The target was a secreted protein from Hypoxylaceae, possibly a single domain of it.

Target sequence: MLRLSNLKISLLGLSVSLPLAVNAADCFSTEWKFYGNVYDDAWSTRSSLCTNGANGVNCNSDNTFCAVSAGNVVATWEGSNKNDMFAQCWGALNNAINQCVYSNKPGGDYKYNGNTWTITVLAV

Starting minibinder: MKVKVRVYSEDENGILTQLGEDVEVELESFKPTKPPKERVFKKIDGIIFFILNEELKFNPKELVESEEFKEALKKLAKEYKKKYLGQ

Predicted complex (target, then binder):
Amino acid sequence: MLRLSNLKISLLGLSVSLPLAVNAADCFSTEWKFYGNVYDDAWSTRSSLCTNGANGVNCNSDNTFCAVSAGNVVATWEGSNKNDMFAQCWGALNNAINQCVYSNKPGGDYKYNGNTWTITVLAV
Amino acid sequence: MKVKVRVYSEDENGILTQLGEDVEVELESFKPTKPPKERVFKKIDGIIFFILNEELKFNPKELVESEEFKEALKKLAKEYKKKYLGQ
């Protein structure tokens, strides 16, 4: 009985003990005035890119660059293999939005394994 | 100087479609300073422009705030809406 408790605590500790933002977003230093609800727009572009990418969102002809917008925000992916986009898309843009847009920066890059996910607030 | 831009239409669902190929905008009076490494998208008259700075030749804030550049993009948006969107 006590061994099951320790085993569950160890399993929970393992899943919680790795909340590191290694190679986190590099936030843009250029500042724009934010118009509209860029926070909602950023989350919408994340959903659109990461879902539409999985469902055949329009990319360039060699599938190395994909872009979507919502309101005043654009989300992009750039890389060499579109399958790599799907593996990290939700997490990459989650980091860029939380670290950069919620710090009132006009965007940021998340880079991983030759891929770049970018959130960008439209310049006005 | 010459600034390469990628031109997009945006549909009602936020799907971006590139119009033509990347195009260079010529500026006569803009004088660049050392850039940060950043991406810039600008929306003018319903057209979204991705402003490419792969060689880090200019500061994107100075560029997008330039009235010469804004006017150049406005003319380009009008031209591309007519050429590619039938507007």

All structures and binding effects described here were predicted by computer, not measured.

In round 1, with R6F, the binder was predicted to grip the target worse. Its Arg6, on the first strand, had only grazed target Phe65. The new ring found no lasting partner, and the starting design remained the current lead.

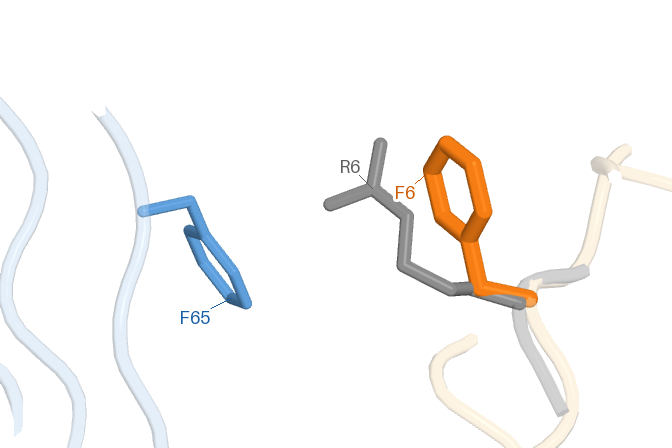
R6F near target Phe65, with the old side chain gray, the new one orange and target residues blue. Dashes in these pictures mark polar contacts in a single prediction; some don't hold up in repeat predictions, and the text doesn't count them.

Relative to the current lead, E10T, L16A and E38R in round 2 made the predicted interaction far weaker, with no reliable binding pose. Binder Glu10 had hydrogen-bonded to target Ser69, Leu16 had rested on target Ala67, Val68 and Ser69, and Glu38 had hydrogen-bonded to target Ser29 and Thr30. Shortened side chains and a reversed charge could each have hurt.

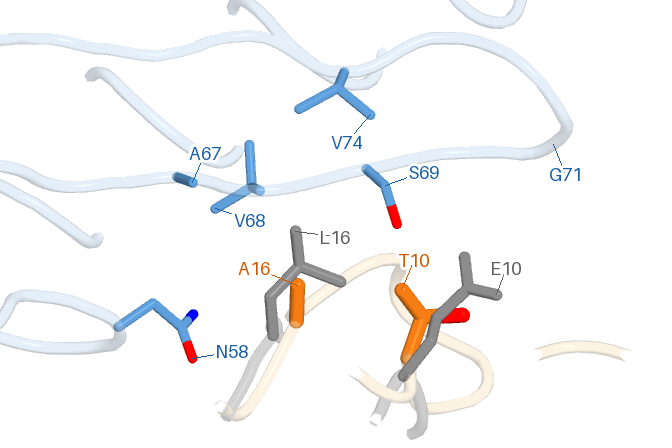
L16A and E10T beside target Ala67, Val68, Ser69 and Val74.

Predicted binding strength for round 3's I48A variant was far lower, and its placement was uncertain. Binder Ile48, on the fifth strand, had only brushed target Ser69 and Leu122. Such light contact hardly explained the loss, so its bulk may have supported the binder's own fold.

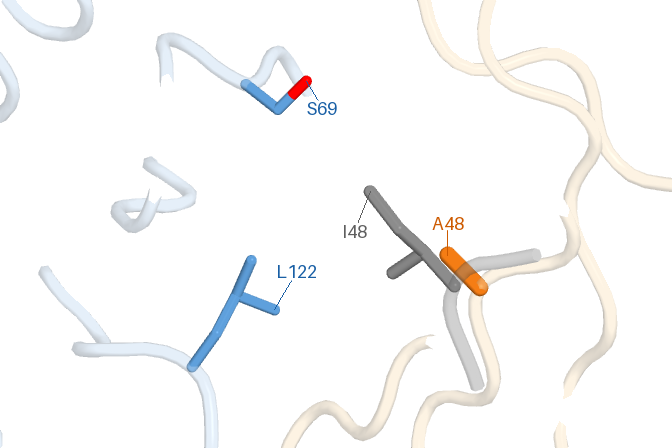
I48A near target Ser69 and Leu122.

With L16Y, T17I and R39L in round 4, the modelled grip was much worse and no dependable pose emerged. Binder Thr17 had scarcely reached target Asn58, but Arg39 had lain against target Phe28 and Thr118, hydrogen-bonded to Thr76 and formed a salt bridge with Glu78. Leucine cannot supply those polar links, and tyrosine may have crowded the Leu16 site.

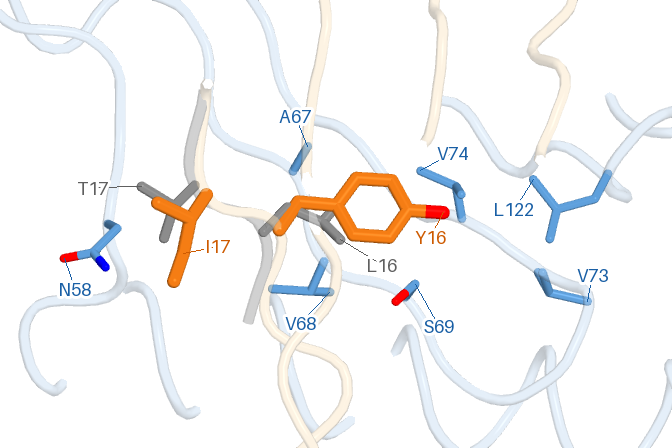
L16Y and T17I, overlaid on the earlier pose, near target Asn58, Ala67, Val68 and Ser69.

Round 5's F41Y weakened the predicted interaction and left the pose in doubt. Binder Phe41, on the fourth strand, had covered target Val74, Thr76 and Thr120 while its backbone bonded to target Ala123. The added hydroxyl may have been hard to bury there without a partner.

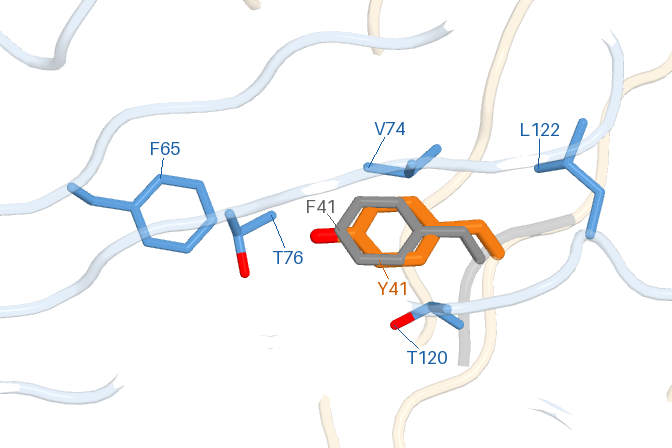
F41Y against target Val74, Thr76 and Thr120.

Binding for round 6's L16I, P36S and F41V variant was computed to be far weaker, with no trustworthy pose. Binder Pro36 had only skimmed target Ser29 and Thr30. Valine offers much less surface than Phe41, and isoleucine branches closer to the backbone than Leu16, but the effects could not be separated.

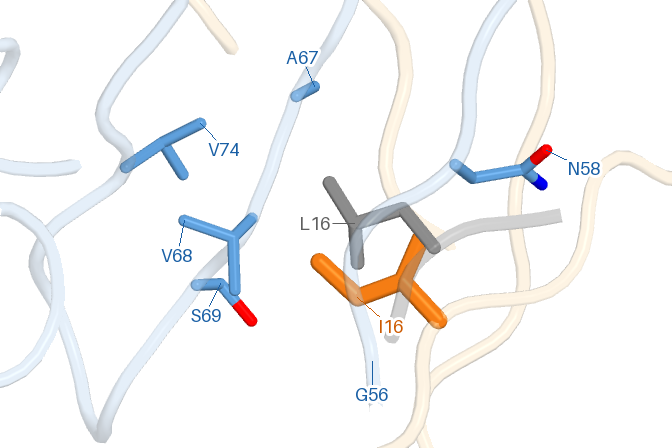
L16I beside target Ala67, Val68, Ser69 and Val74.

With T17H, K61I and V64F in round 7, the binder was expected to hold far less well and could not be placed reliably. In its first helix, Lys61 had leaned on target Thr30 and Val64 on target Ala123, while Thr17 was peripheral. Crowding by the larger Phe64 was one possible cause.

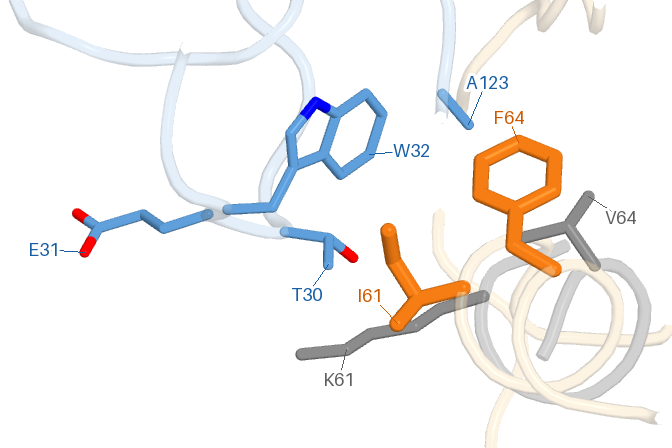
K61I and V64F near target Thr30, Trp32 and Ala123.

Relative to the current lead, F50A in round 8 made the modelled interaction far weaker, without a settled pose. Binder Phe50, on the fifth strand, had met target Phe65. Cutting it back to a methyl group may have left a gap at the interface or within the binder.

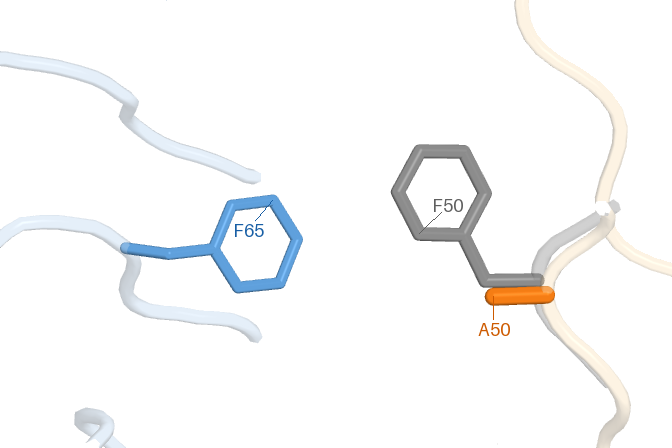
F50A opposite target Phe65.

Predicted binding strength for round 9's R6Y, L16Y and R39Y variant was far lower, again with no credible pose. Binder Arg6 had contributed little direct contact, but the changes also enlarged Leu16 and removed the charge that paired Arg39 with target Glu78. No single tyrosine could be blamed.

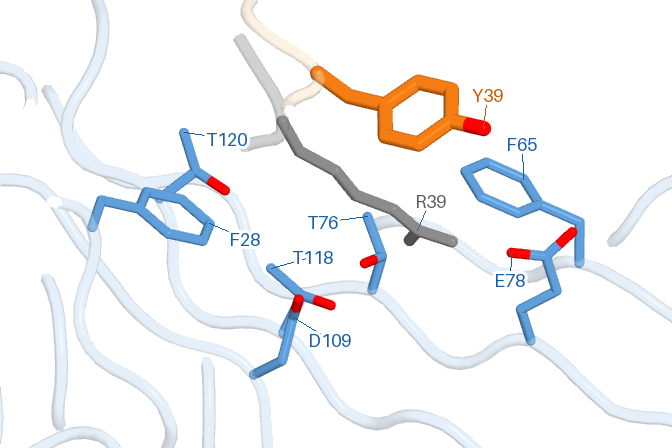
R39Y, overlaid on the earlier pose, near target Phe28, Thr76, Glu78 and Thr118.

With G14M in round 10, the predicted grip was worse. Met14, on the binder's second strand, kept glycine's backbone bond to target Ser69 and added packing against target Ser44, Ser48, Ser69 and Ala70, while binder Leu16 reached target Val74. These gains did not explain the result; the backbone may favor glycine's flexibility.

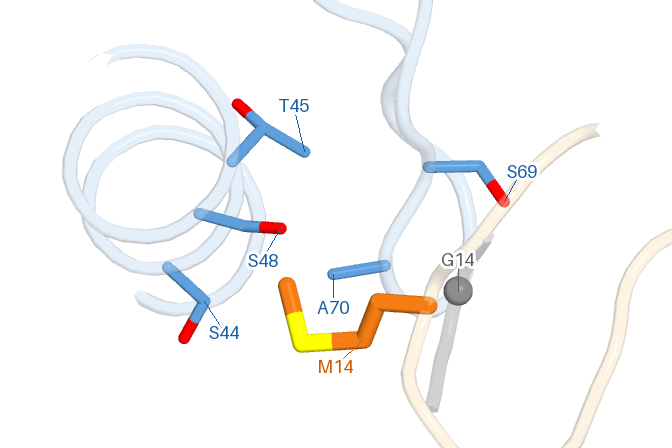
G14M among target Ser44, Ser48, Ser69 and Ala70.

Round 11's F50E made the predicted interaction stronger, and this variant became the current lead. Binder Glu50 had no steady target contact, but Tyr8 took over the packing against target Phe65. Binder Ile15 reached target Val57 and Leu16 gained a backbone bond to target Ala67, although Arg39 lost its bond to target Thr76. Removing the ring may have let the strands settle better, yet alanine had failed here, so glutamate's length or polarity probably mattered too.

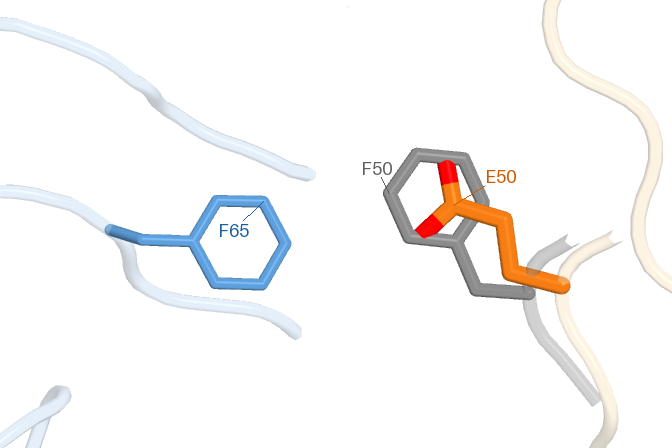
F50E opposite target Phe65.

Binding for round 12's Y8I variant was predicted to be weaker than for the current lead. Binder Ile8 lost contact with target Phe65, Leu16 lost its links to target Ala67 and Val74, and Glu38 its bond to the target's Thr30 backbone. New contacts from binder Phe41 and Lys43 to target Gly71, Leu122 and Ala123 apparently did not compensate, suggesting that the ring helped seat the binder.

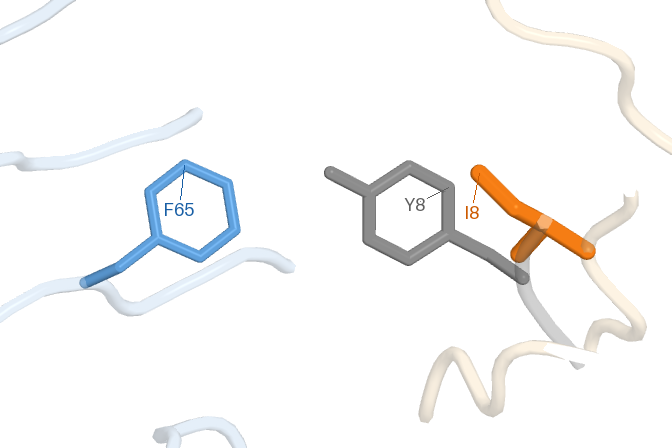
Y8I opposite target Phe65.

With K42V in round 13, the modelled grip was worse. Binder Lys42, on the fourth strand, had lightly touched target Leu122, Ala123 and Val124. Valine grazed only Leu122 and Ala123, while binder Lys61 settled onto target Thr30. These small shifts gave no clear explanation.

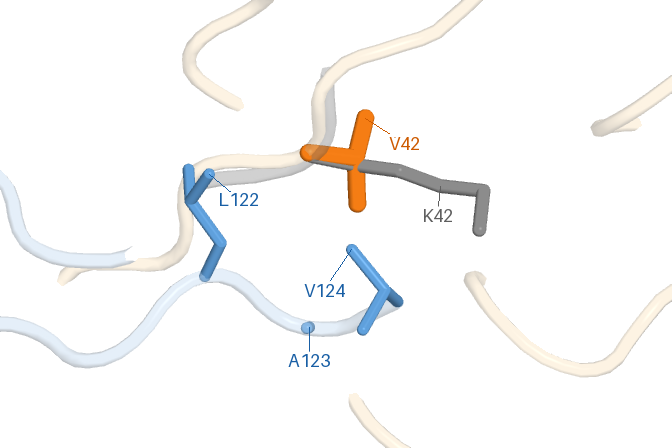
K42V beside target Leu122, Ala123 and Val124.

Relative to the current lead, Y8F, K42V and L56P in round 14 weakened the predicted interaction. Binder Phe8 still met target Phe65, Val42 rested on target Ala123, and loop position 56 stayed clear of the target. Binder Glu38 gained packing on target Ser29 and Thr30, as did Lys61 on Thr30, so the contacts left the decline unexplained.

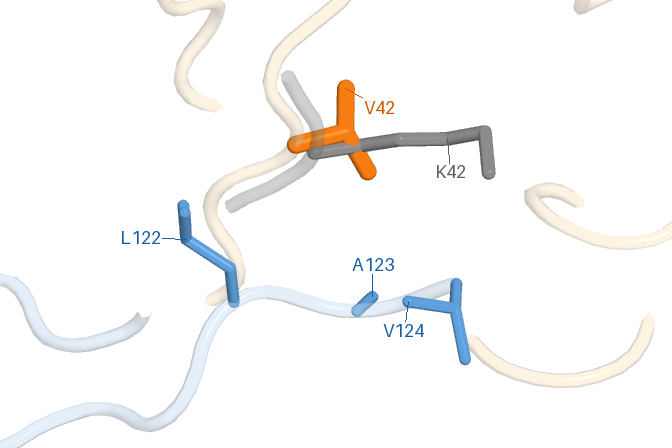
K42V near target Leu122, Ala123 and Val124.

Computed binding strength for round 15's E38D, F41W and K61D variant was about level with the current lead, which stayed in place. Binder Trp41 kept the old contacts and extended to target Phe65, and Asp61 hydrogen-bonded to target Trp32. The shorter Asp38 retained only the hydrogen bond to the target's Ser29 backbone, and Arg39 lost target Glu78 and Thr118. Gains and losses may have cancelled.

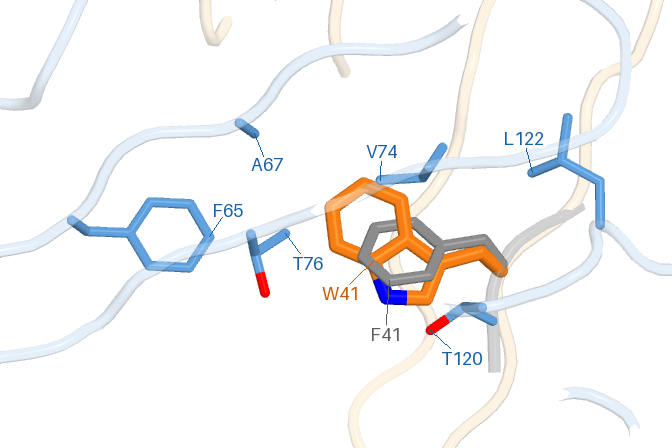
F41W against target Phe65, Val74, Thr76 and Thr120.

With I15N in round 16, the binder was expected to grip worse. Its Ile15 had nestled against target Asn52 and Val57, whereas asparagine touched and hydrogen-bonded to target Asn58. An exposed hydrogen bond competes with water and was probably worth less than the nonpolar packing.

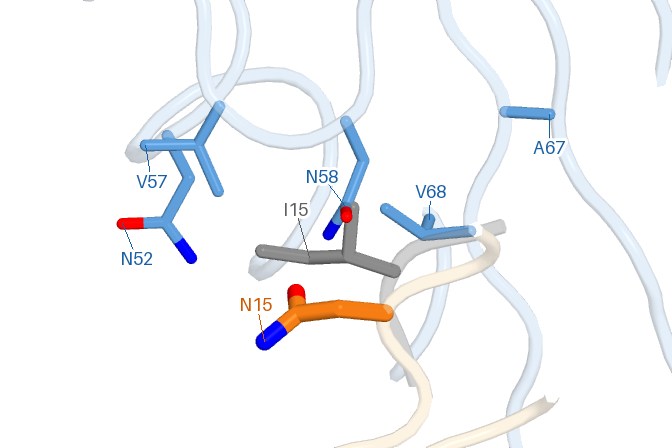
I15N near target Asn52, Val57 and Asn58.

Round 17's P35A, K42V and L56P made the predicted interaction far stronger and were carried into a new current lead. Binder loop positions 35 and 56 had no steady target contact before or after, Val42 only skimmed target Leu122 to Val124, and Ile15 lost target Val57. The contacts did not explain the gain. K42V had fared worse alone and alongside Y8F and L56P, hinting that P35A helped, perhaps by relaxing the loop before Glu38, but it was never tried alone.

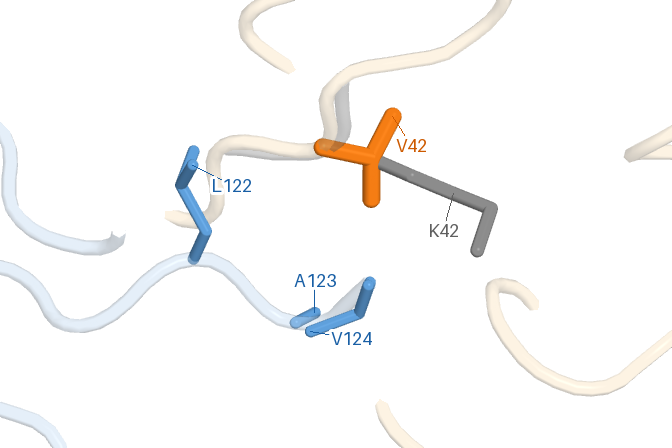
K42V alongside target Leu122, Ala123 and Val124.

Predicted binding for round 18's Y8F variant was about level with the current lead, and it was not adopted. Binder Phe8 lay against target Phe65 as tyrosine had, suggesting that the ring mattered and the hydroxyl did not.

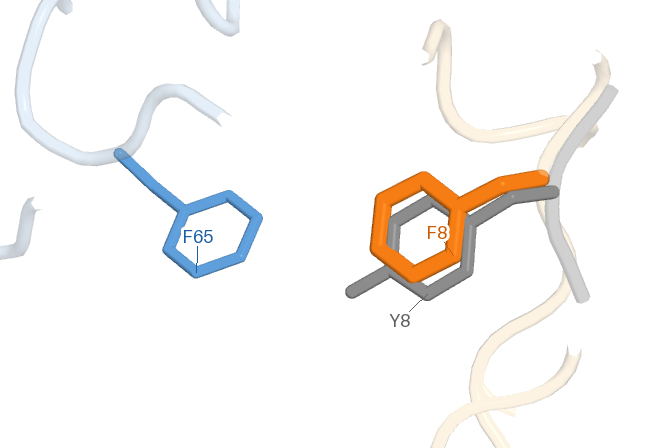
Y8F against target Phe65.

With Y8F, E28K and K74R in round 19, the modelled grip was about the same, and the current lead stood. Binder Phe8 preserved the contact with target Phe65. Binder positions 28, in a loop, and 74, in the second helix, never steadily engaged the target, which probably explained their tolerance.

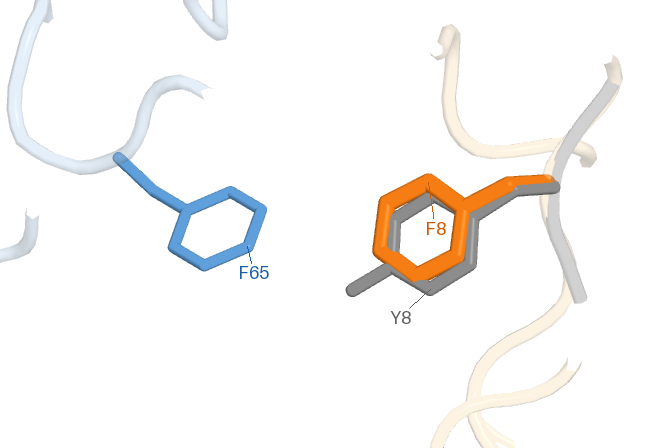
Y8F beside target Phe65.

The best design was that of round 17, carrying P35A, K42V, F50E and L56P. It was predicted to bind far better than the starting design, with a confidently modelled interface.

Final sequence: MKVKVRVYSEDENGILTQLGEDVEVELESFKPTKAPKERVFVKIDGIIFEILNEEPKFNPKELVESEEFKEALKKLAKEYKKKYLGQ

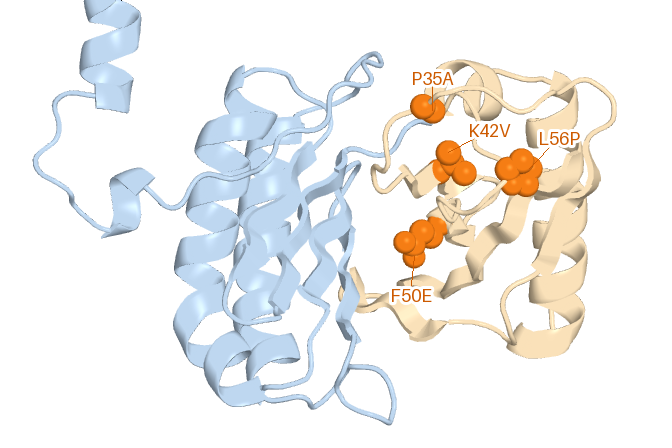
The whole final complex, with the target pale blue, the binder pale orange and side chains that differ from the start as orange spheres.

The predictions favored a binder that paired its backbone with the target in two regions: Gly14 and Leu16 with target Ser69 and Ala67, and Phe41 with target Ala123. Preferred side chains were glycine at binder position 14, nonpolar ones at 15 and 16, and an aromatic ring at 8 facing target Phe65. Position 41 suited phenylalanine over target Val74, Thr76 and Thr120, with tryptophan tolerated in one combination.

Polar contacts came from binder Glu10 to target Ser69, Glu38 to target Ser29 and Thr30, and Arg39 to target Glu78, though none was tested alone. Binder Val40, Lys43, Pro60 and Val64 added packing against target Trp32, Leu122, Thr30 and Ala123, respectively.

The predictions argued against alanine at binder positions 48 or 50, phenylalanine at 6, isoleucine at 8, methionine at 14, asparagine at 15 and tyrosine at 41. Every combination that replaced Leu16 also fared badly. They favored Glu50 and the joint Ala35, Val42 and Pro56 changes, none of which made firm target contact, so the way the binder presented its strands and loops probably mattered alongside the contacts themselves.